Fitting a minibinder to an anti-sigma factor antagonist

The site on this Actinoplanes anti-sigma factor antagonist is a largely helical surface where isoleucines, valines and leucines lie among charged side chains and backbone polar groups. A binder has to cover the greasy parts without stranding the polar ones, and ours attempts it with 72 residues and four helices.

Target sequence: MTDYFAIVPGPVEAAPDGQTTIRVRLAGSLDLGTGGELREALRRVVGEGGADRIVVDLARVNFIDSEAISALIAGYHAAEDAGVTFRLTGPAGIVQRVLTVVGLTDLID

Starting binder: MKKKFDVFAELFSGELAKVVDELFRQAYEENFTLEQFKDALRALLERIIENEPNFSERGKEVARRFLELQKQ

Computed backbone of the complex, before any changes:
């Protein structure tokens, strides 16, 4: 059985006030150790700089486990340490309920 | 906010993570409502605090703090 997932950082987008955003699109099932890959991808996006705001787009995610949640929290911490705003967007269905139960609703746009 | 997310990080990466992840699998499989999920997680963590000698005092403290953050 093959689990598919994707982590796709988008382009840097500038707002009229000069603030920049990078949207990191996730897709598929975030399980089976994909949390480590997610953690590293978010660390890289934060560490490379060039964005005032990082938005992790969960619209195509149908499953998220504890390791993936831990990776999102690590991304938040790294962003906060760097002065970068970190937000989640687009969770639906059971994924949204999981994020609500674990207390991450404050990060959801 | 940093303090509450430290508790969440420890819950999902520490000794409790596997039992919580098993609950997540059940929630996905049975398509728990929000209330079912909240109740099941609360019951799991309360059982760990009260009845499970195999968890460390740190793990039980993480569980207690998580439950306090969920209260209204």
């Amino acid at each position: 059985m093959t689990d598919y997932f994707a982590i796709v950082p988008g382009p840097v987008e500038a707002a009229p006030d000069g603030q920049t955003t990078i949207r990191v699109r996730l897709a598929g099932s975030l399980d089976l150790g994909t949390g480590g890959e997610l953690r590293e991808a978010l660390r890289r996006v934060v560490g490379e700089g060039g964005a005032d705001r990082i938005v992790v787009d969960l619209a195509r995610v149908n499953f998220i486990d504890s390791e993936a949640i831990s990776a999102l929290i690590a991304g938040y911490h790294a962003a906060e340490d760097a002065g970068v705003t970190f937000r989640l967007t687009g969770p639906a269905g059971i994924v949204q309920r999981v994020l609500t139960v674990v207390g991450l609703t404050d990060l959801i746009d | 906010m940093k303090k509450k997310f430290d508790v969440f990080a420890e819950l999902f990466s520490g000794e409790l993570a596997k039992v919580v992840d098993e609950l997540f699998r059940q929630a996905y499989e049975e398509n728990f409502t929000l209330e079912q999920f909240k109740d099941a997680l609360r019951a799991l963590l309360e059982r760990i605090i009260e009845n499970e000698p195999n968890f460390s005092e740190r793990g039980k403290e993480v569980a207690r703090r998580f439950l306090e953050l969920q209260k209204q």

All the structures and outcomes here come from computational prediction, and none is measured. Each candidate alters the incumbent, the best design so far. The residues being changed are always the binder's, and their contact partners are the target's.

We begin with Tyr28 to Gln in helix 2. The tyrosine lies against the target's Phe63, Ile94 and Val98 and hydrogen bonds to the Ile64 backbone. Set against the incumbent, this candidate is predicted to bind better and takes its place. Glutamine keeps Phe63 and Ile94 and bonds to the Asn62 backbone instead, while the binder's Phe24 and Arg25 also settle onto Phe63. A slimmer polar side chain probably lets the helix sit more comfortably against this loop.

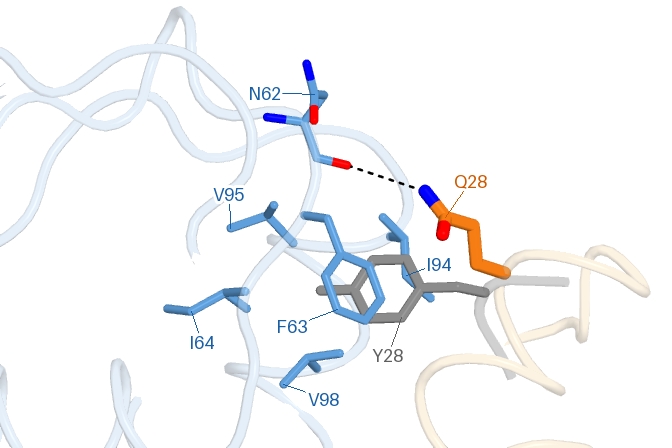
Tyr28 to Gln, with the old side chain gray, the new one orange, and target residues including Asn62, Phe63 and Ile94 blue. Each close-up shows one of several predicted models, with close polar atoms joined by dashes; some don't hold up in repeat predictions, and the text doesn't count them.

Next is Phe24 to Tyr, also in helix 2, where the ring touches the target's Phe63, Asp65, Ile69, Val98 and Val102. My expectation is that this weakens binding greatly, so the incumbent stays. The complex cannot be modelled reliably, leaving no new contacts to read. I suspect the hydroxyl is costly in such nonpolar surroundings.

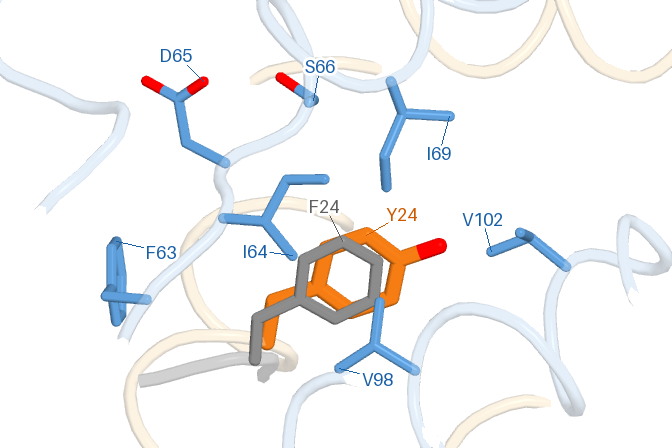
Phe24 to Tyr, with the target's Phe63, Ile69, Val98 and Val102.

Ala9 to Ile comes with Asp21 to Asn. The alanine, in helix 1, rests on the target's Ile73; the aspartate, in helix 2, hydrogen bonds to Ser66 near the like-charged Asp65. With both introduced, predicted affinity holds steady, and neither is kept. Isoleucine still meets Ile73, and asparagine retains the Ser66 bonds. Removing the repulsion brings no evident gain, though the binder's Asp6 also loses its bond to His77.

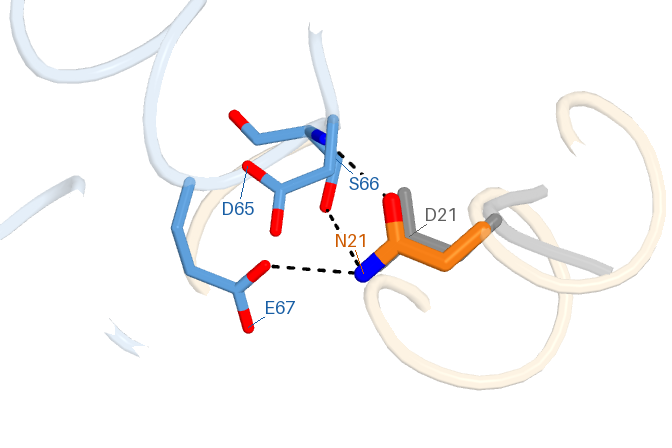
Asp21 to Asn, with the target's Asp65, Ser66 and Glu67.

Now take Ala27 to Ile in helix 2 and Leu41 to Phe in helix 3, where the old residues graze the target's Ile94 and lean on Val101, respectively. Of the two designs, the incumbent is by far the better predicted binder. The larger side chains find no new partners, and the binder's Phe24 leaves Phe63 and Asp65. The bulk may disturb how the helices pack together.

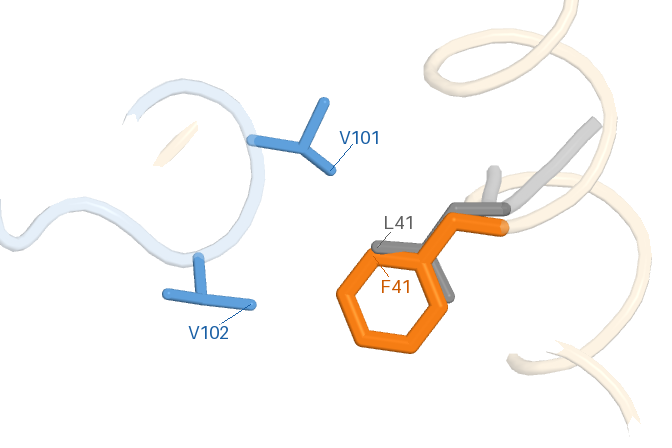
Leu41 to Phe, with the target's Val101 and Val102.

Another candidate combines Lys2 to Gln and Phe5 to Val, in the N-terminal loop, with Leu34 to Glu in helix 3. Lys2 touches the target's Glu80, Phe5 covers Tyr76, Leu104 and Leu107, and Leu34 meets Thr100. Its modelled binding is judged worse, and it is dropped. Glu34 keeps Thr100, but Gln2 hardly reaches Glu80, and Val5 trades all three partners for Ile73. The binder's Lys4 also loses its salt bridge to Asp106. Valine looks too short for this patch, although it may share the blame.

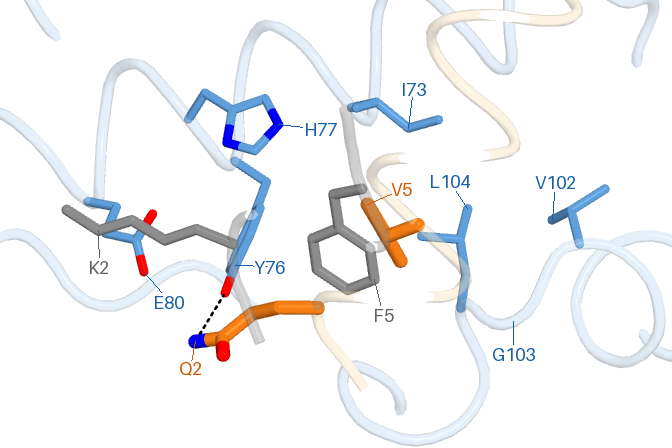
Phe5 to Val and Lys2 to Gln, with the target's Ile73, Tyr76, Glu80 and Leu104.

Lys2 to Arg, again beside the target's Glu80, is paired with Phe37 to Leu, where the helix 3 ring lies across Arg97, Val98 and Val101. I expect the pair to strengthen binding, and both changes go forward. Arginine forms salt bridges with Glu80 and Asp81, and leucine keeps all three of the ring's partners. Better charge pairing or an easier hydrophobic fit could each account for the gain.

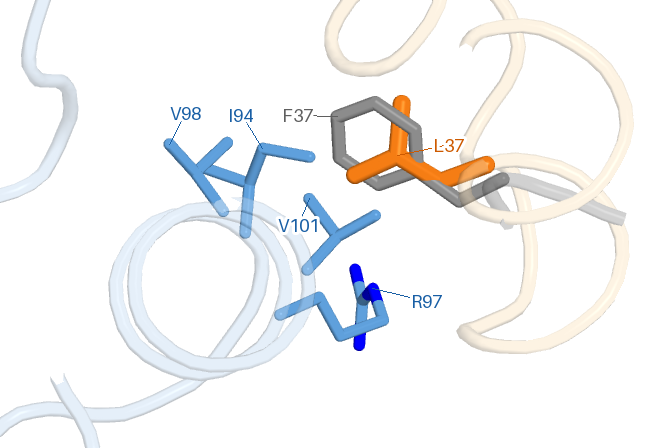
Phe37 to Leu, with the target's Arg97, Val98 and Val101.

Then come Lys4 to Gln, Leu37 to Ala and Lys38 to Val. Lys4 pairs with the target's Asp106, Leu37 spans Arg97, Val98 and Val101, and Lys38 lies on Val101. With these in place, computed affinity falls sharply, and the incumbent stands. Gln4 has no lasting partner, and both shortened helix 3 residues only brush Val101. Giving up a salt bridge and hydrophobic cover together is the likely cost.

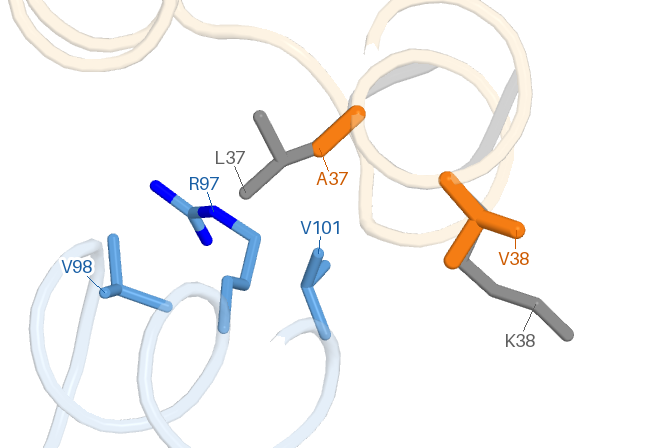
Leu37 to Ala and Lys38 to Val, with the target's Arg97, Val98 and Val101.

Phe5 to Tyr alters the ring on the target's Tyr76, Leu104 and Leu107, while Asp6 to Leu replaces a hydrogen-bond partner of His77. Neither candidate nor incumbent is predicted to be the better binder, so the incumbent remains. Tyrosine keeps the same three contacts, and leucine rests against His77. This patch apparently has room for a hydroxyl, and the His77 bond seems dispensable.

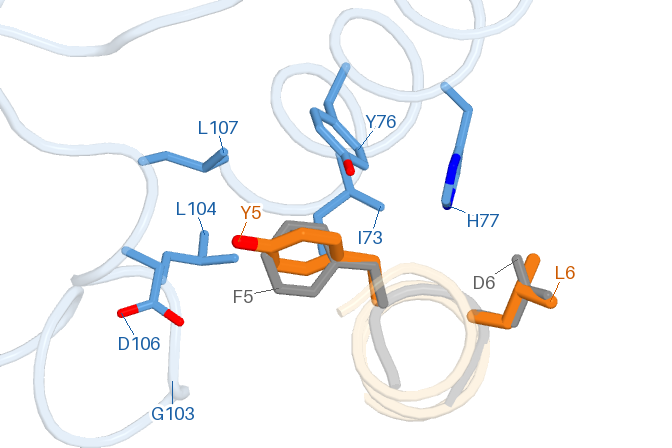
Phe5 to Tyr and Asp6 to Leu, with the target's Tyr76, His77, Leu104 and Leu107.

Back in helix 3 are Leu37 to Arg and Leu41 to Ile. Both leucines touch the target's Val101, and Leu37 also reaches Arg97 and Val98. The candidate is judged far worse in predicted binding and is discarded. Ile41 keeps Val101, but Arg37 abandons both valines and sits close to Arg97, which loses its hydrogen bond to the binder's Asn31. Two adjacent positive charges, with the hydrophobic packing gone, are the natural suspects.

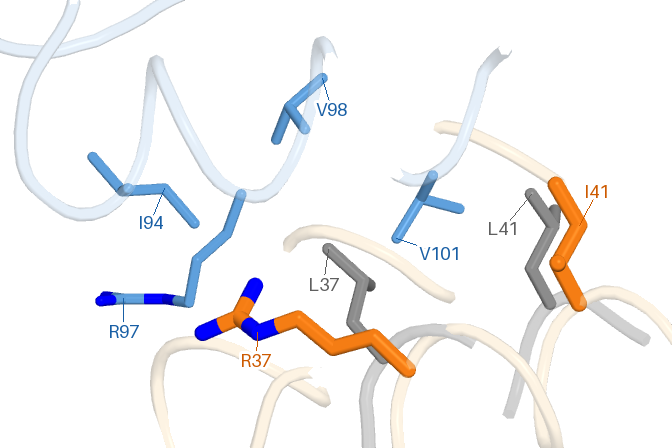
Leu37 to Arg and Leu41 to Ile, with the target's Arg97, Val98 and Val101.

Ala9 to Glu is a single change over the target's Ile73. My guess from the model is that binding is unchanged, and alanine stays. Glutamate holds on to Ile73 and adds a salt bridge to Arg39. Such a pair may only just repay the cost of taking its charges partly out of water.

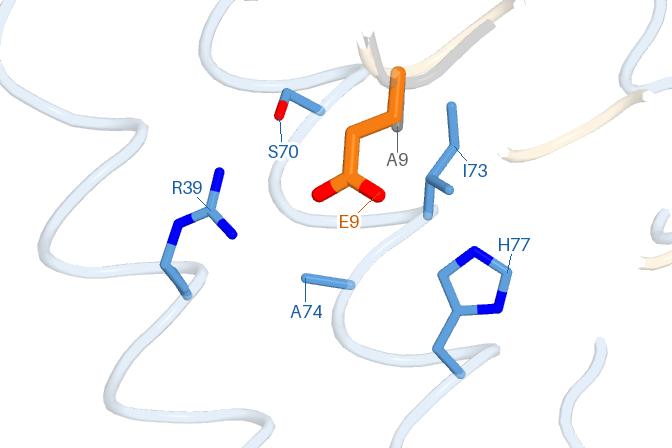
Ala9 to Glu, with the target's Arg39 and Ile73.

Ala9 to Phe, on that same Ile73, accompanies Phe12 to Ile, where the helix 1 ring contacts the target's Ser66, Ile69 and Val102. With the two introduced, predicted affinity stays level, and the incumbent is retained. Phe9 adds Ser70, while Ile12 exchanges Val102 for Ser70. Position 9 seems permissive, although a gain and a loss could be cancelling.

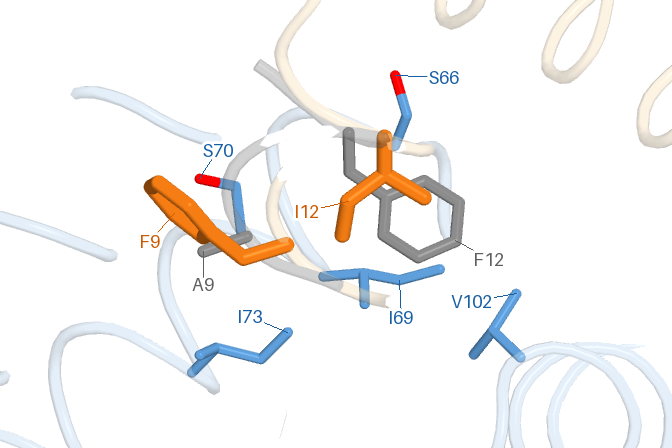
Phe12 to Ile and Ala9 to Phe, with the target's Ser66, Ile69, Ser70, Ile73 and Val102.

Consider Met1 to His, Phe24 to Tyr and Arg25 to Lys. The methionine touches the target's Tyr76 and Asp106, Phe24 now meets Phe63, Val98 and Val102, and Arg25 lies on Phe63 while pairing with Asp31. Between candidate and incumbent, the prediction favors the incumbent. Lysine preserves both interactions, but His1 makes no stable contact and Tyr24 loses Val102. That fits a poorly tolerated hydroxyl at position 24, without isolating it.

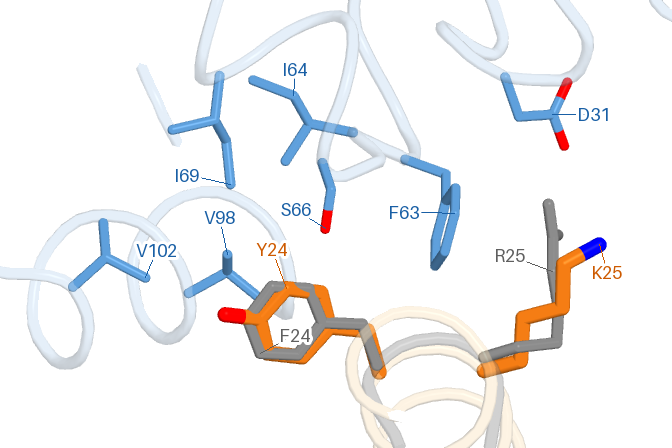
Phe24 to Tyr and Arg25 to Lys, with the target's Asp31, Phe63, Val98 and Val102.

Ala9 to Asp, Phe24 to Val and Asn31 to Asp arrive together. Ala9 sits on the target's Ile73, Phe24 on Phe63, Val98 and Val102, and Asn31, in a loop, hydrogen bonds to Arg97. Modelled binding is judged worse than the incumbent's, and none is adopted. Asp9 gains a hydrogen bond to Ser70 and the binder's Asp31 a salt bridge to Arg97, but Val24 reaches only Val98. The polar gains probably cannot make up for the missing ring.

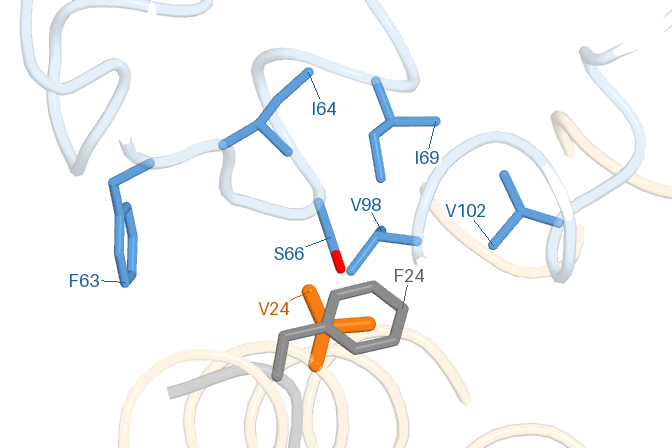
Phe24 to Val, with the target's Phe63, Val98 and Val102.

We turn to Phe12 to Leu, Lys38 to Arg and Phe55 to Tyr. Phe12 contacts the target's Ser66, Ile69 and Val102, Lys38 touches Val101, and Phe55, in a loop, has no regular partner. I expect stronger binding, and this becomes the incumbent. Leu12 keeps all three partners and adds a hydrogen bond from its backbone to Ser66. Arg38 stays on Val101, Tyr55 remains unengaged, and the binder's Gln70 regains a bond to the Val101 backbone. Leucine may let helix 1 seat better, but I cannot apportion the credit.

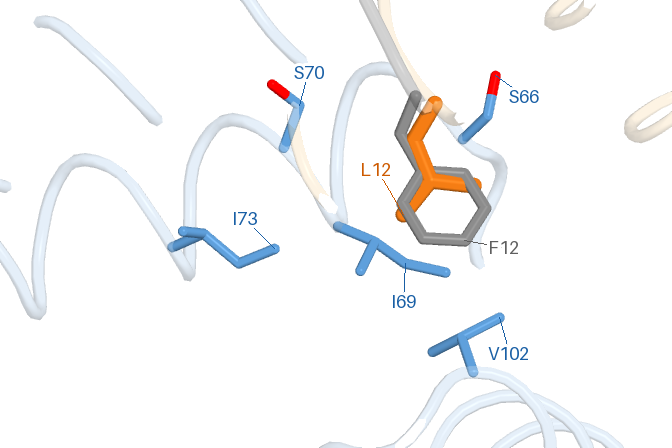
Phe12 to Leu, with the target's Ser66, Ile69 and Val102.

Phe8 to Tyr changes a helix 1 ring lying on the target's Val102 and Gly103. With the hydroxyl added, computed affinity barely moves, and the change is not kept. Tyrosine retains Gly103 but lets go of Val102, suggesting that this ring's hold on the valine contributes little.

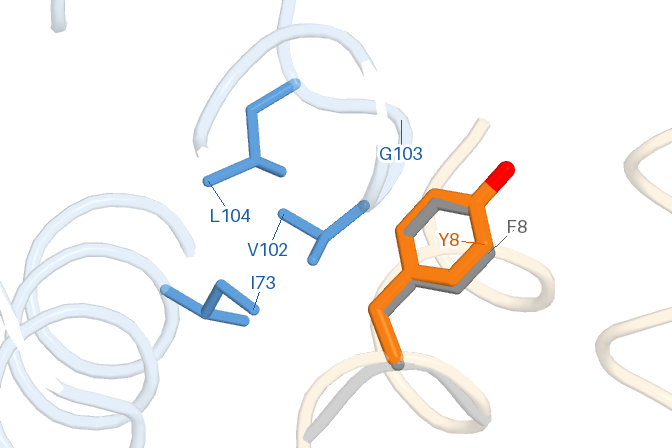
Phe8 to Tyr, with the target's Val102 and Gly103.

Phe5 to Trp, Ala27 to Tyr and Phe32 to Trp all add bulk. Phe5 covers the target's Tyr76, Leu104 and Leu107, Ala27 skims Ile94, and the backbone of Phe32 bonds to Arg97. Of the two designs, the incumbent is predicted to bind much better. Trp5 adds Asp106 and a bond to the Gly103 backbone, and Tyr27 reaches Ile94, Arg97 and Val98. However, Trp32 loses the Arg97 bond, and the binder's Phe24, Gln28 and Leu37 lose Phe63, Asn62 and Arg97, respectively. The new rings probably displace contacts worth more than their own.

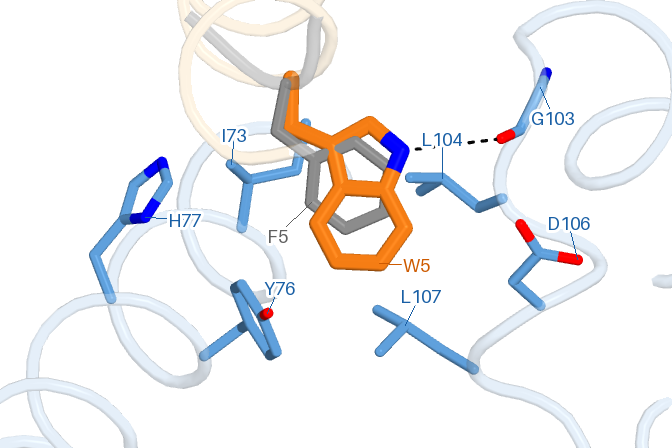
Phe5 to Trp, with the target's Tyr76, Gly103, Leu104, Asp106 and Leu107.

Phe8 to Leu is coupled with Phe66 to Trp in helix 4. Both old rings touch the target's Val102, and Phe8 also lies on Gly103. Compared with the incumbent, the candidate's predicted binding is better, and both changes are carried forward. Leu8 fits among Ile73, Val102 and Leu104, while Trp66 stays on Val102 and hydrogen bonds to its backbone, presumably through the indole NH. The binder's Phe5 gains Ile73, though Arg2 loses its Glu80 salt bridge. Either the closer aliphatic fit or the new bond could be responsible.

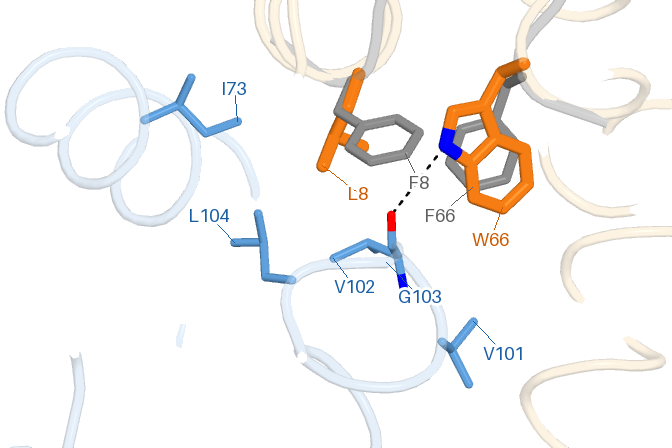
Phe8 to Leu and Phe66 to Trp, with the target's Ile73, Val102 and Leu104.

Phe5 to Ile comes with Leu12 to Ile. The ring now spans the target's Ile73, Tyr76, Leu104 and Leu107, and the leucine contacts Ser66 and Ile69. I expect these to weaken binding, so the incumbent holds. Ile5 misses Leu107, Ile12 gains Ser70 but loses the backbone bond to Ser66, and the binder's Lys4 parts from His77 and Asp106. As with valine, a shorter residue at position 5 seems to loosen the neighboring loop, though Ile12 may contribute.

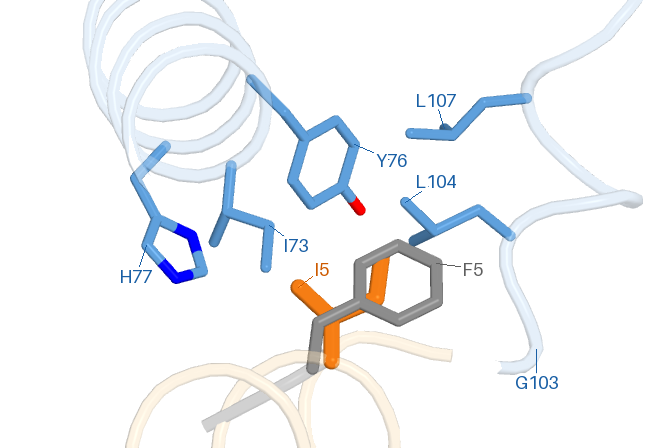
Phe5 to Ile, with the target's Ile73, Tyr76, Leu104 and Leu107.

That incumbent is the best design overall, with a confidently modelled interface and far better predicted binding than the start. It carries Lys2 to Arg, Phe8 to Leu, Phe12 to Leu, Tyr28 to Gln, Phe37 to Leu, Lys38 to Arg, Phe55 to Tyr and Phe66 to Trp.

Final binder: MRKKFDVLAELLSGELAKVVDELFRQAQEENFTLEQLRDALRALLERIIENEPNYSERGKEVARRWLELQKQ

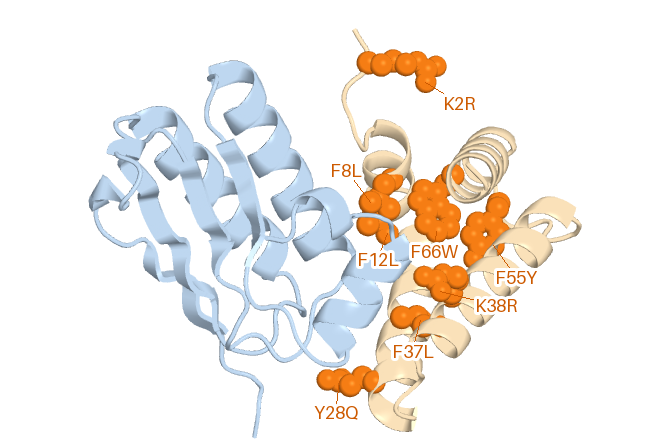
The final complex, with the target pale blue, the binder pale orange, and side chains that differ from the start as orange spheres.

For this target, the predictions favor hydrophobic side chains of well-matched size. They keep a six-membered ring at binder position 5, over the target's Tyr76, Leu104 and Leu107, and phenylalanine at 24, against Phe63 and Val98. Leucines at 8, 12, 37 and 41 cover the target's Ile69, Ile73, Val98, Val101 and Val102. Around these, the favored design bonds to the target's backbone through Gln28 and Trp66, holds Arg97 through Asn31 and the Phe32 backbone, and pairs N-terminal lysines with Asp81 and Asp106. Only Gln28 is shown to help on its own, and position 9 tolerates a wide range of side chains.

The predictions disfavor tyrosine at 24 and, with less certainty because the changes came in groups, short branched residues at 5 or 24, alanine or a positive charge at 37, and extra bulk at 27, 32 or 41.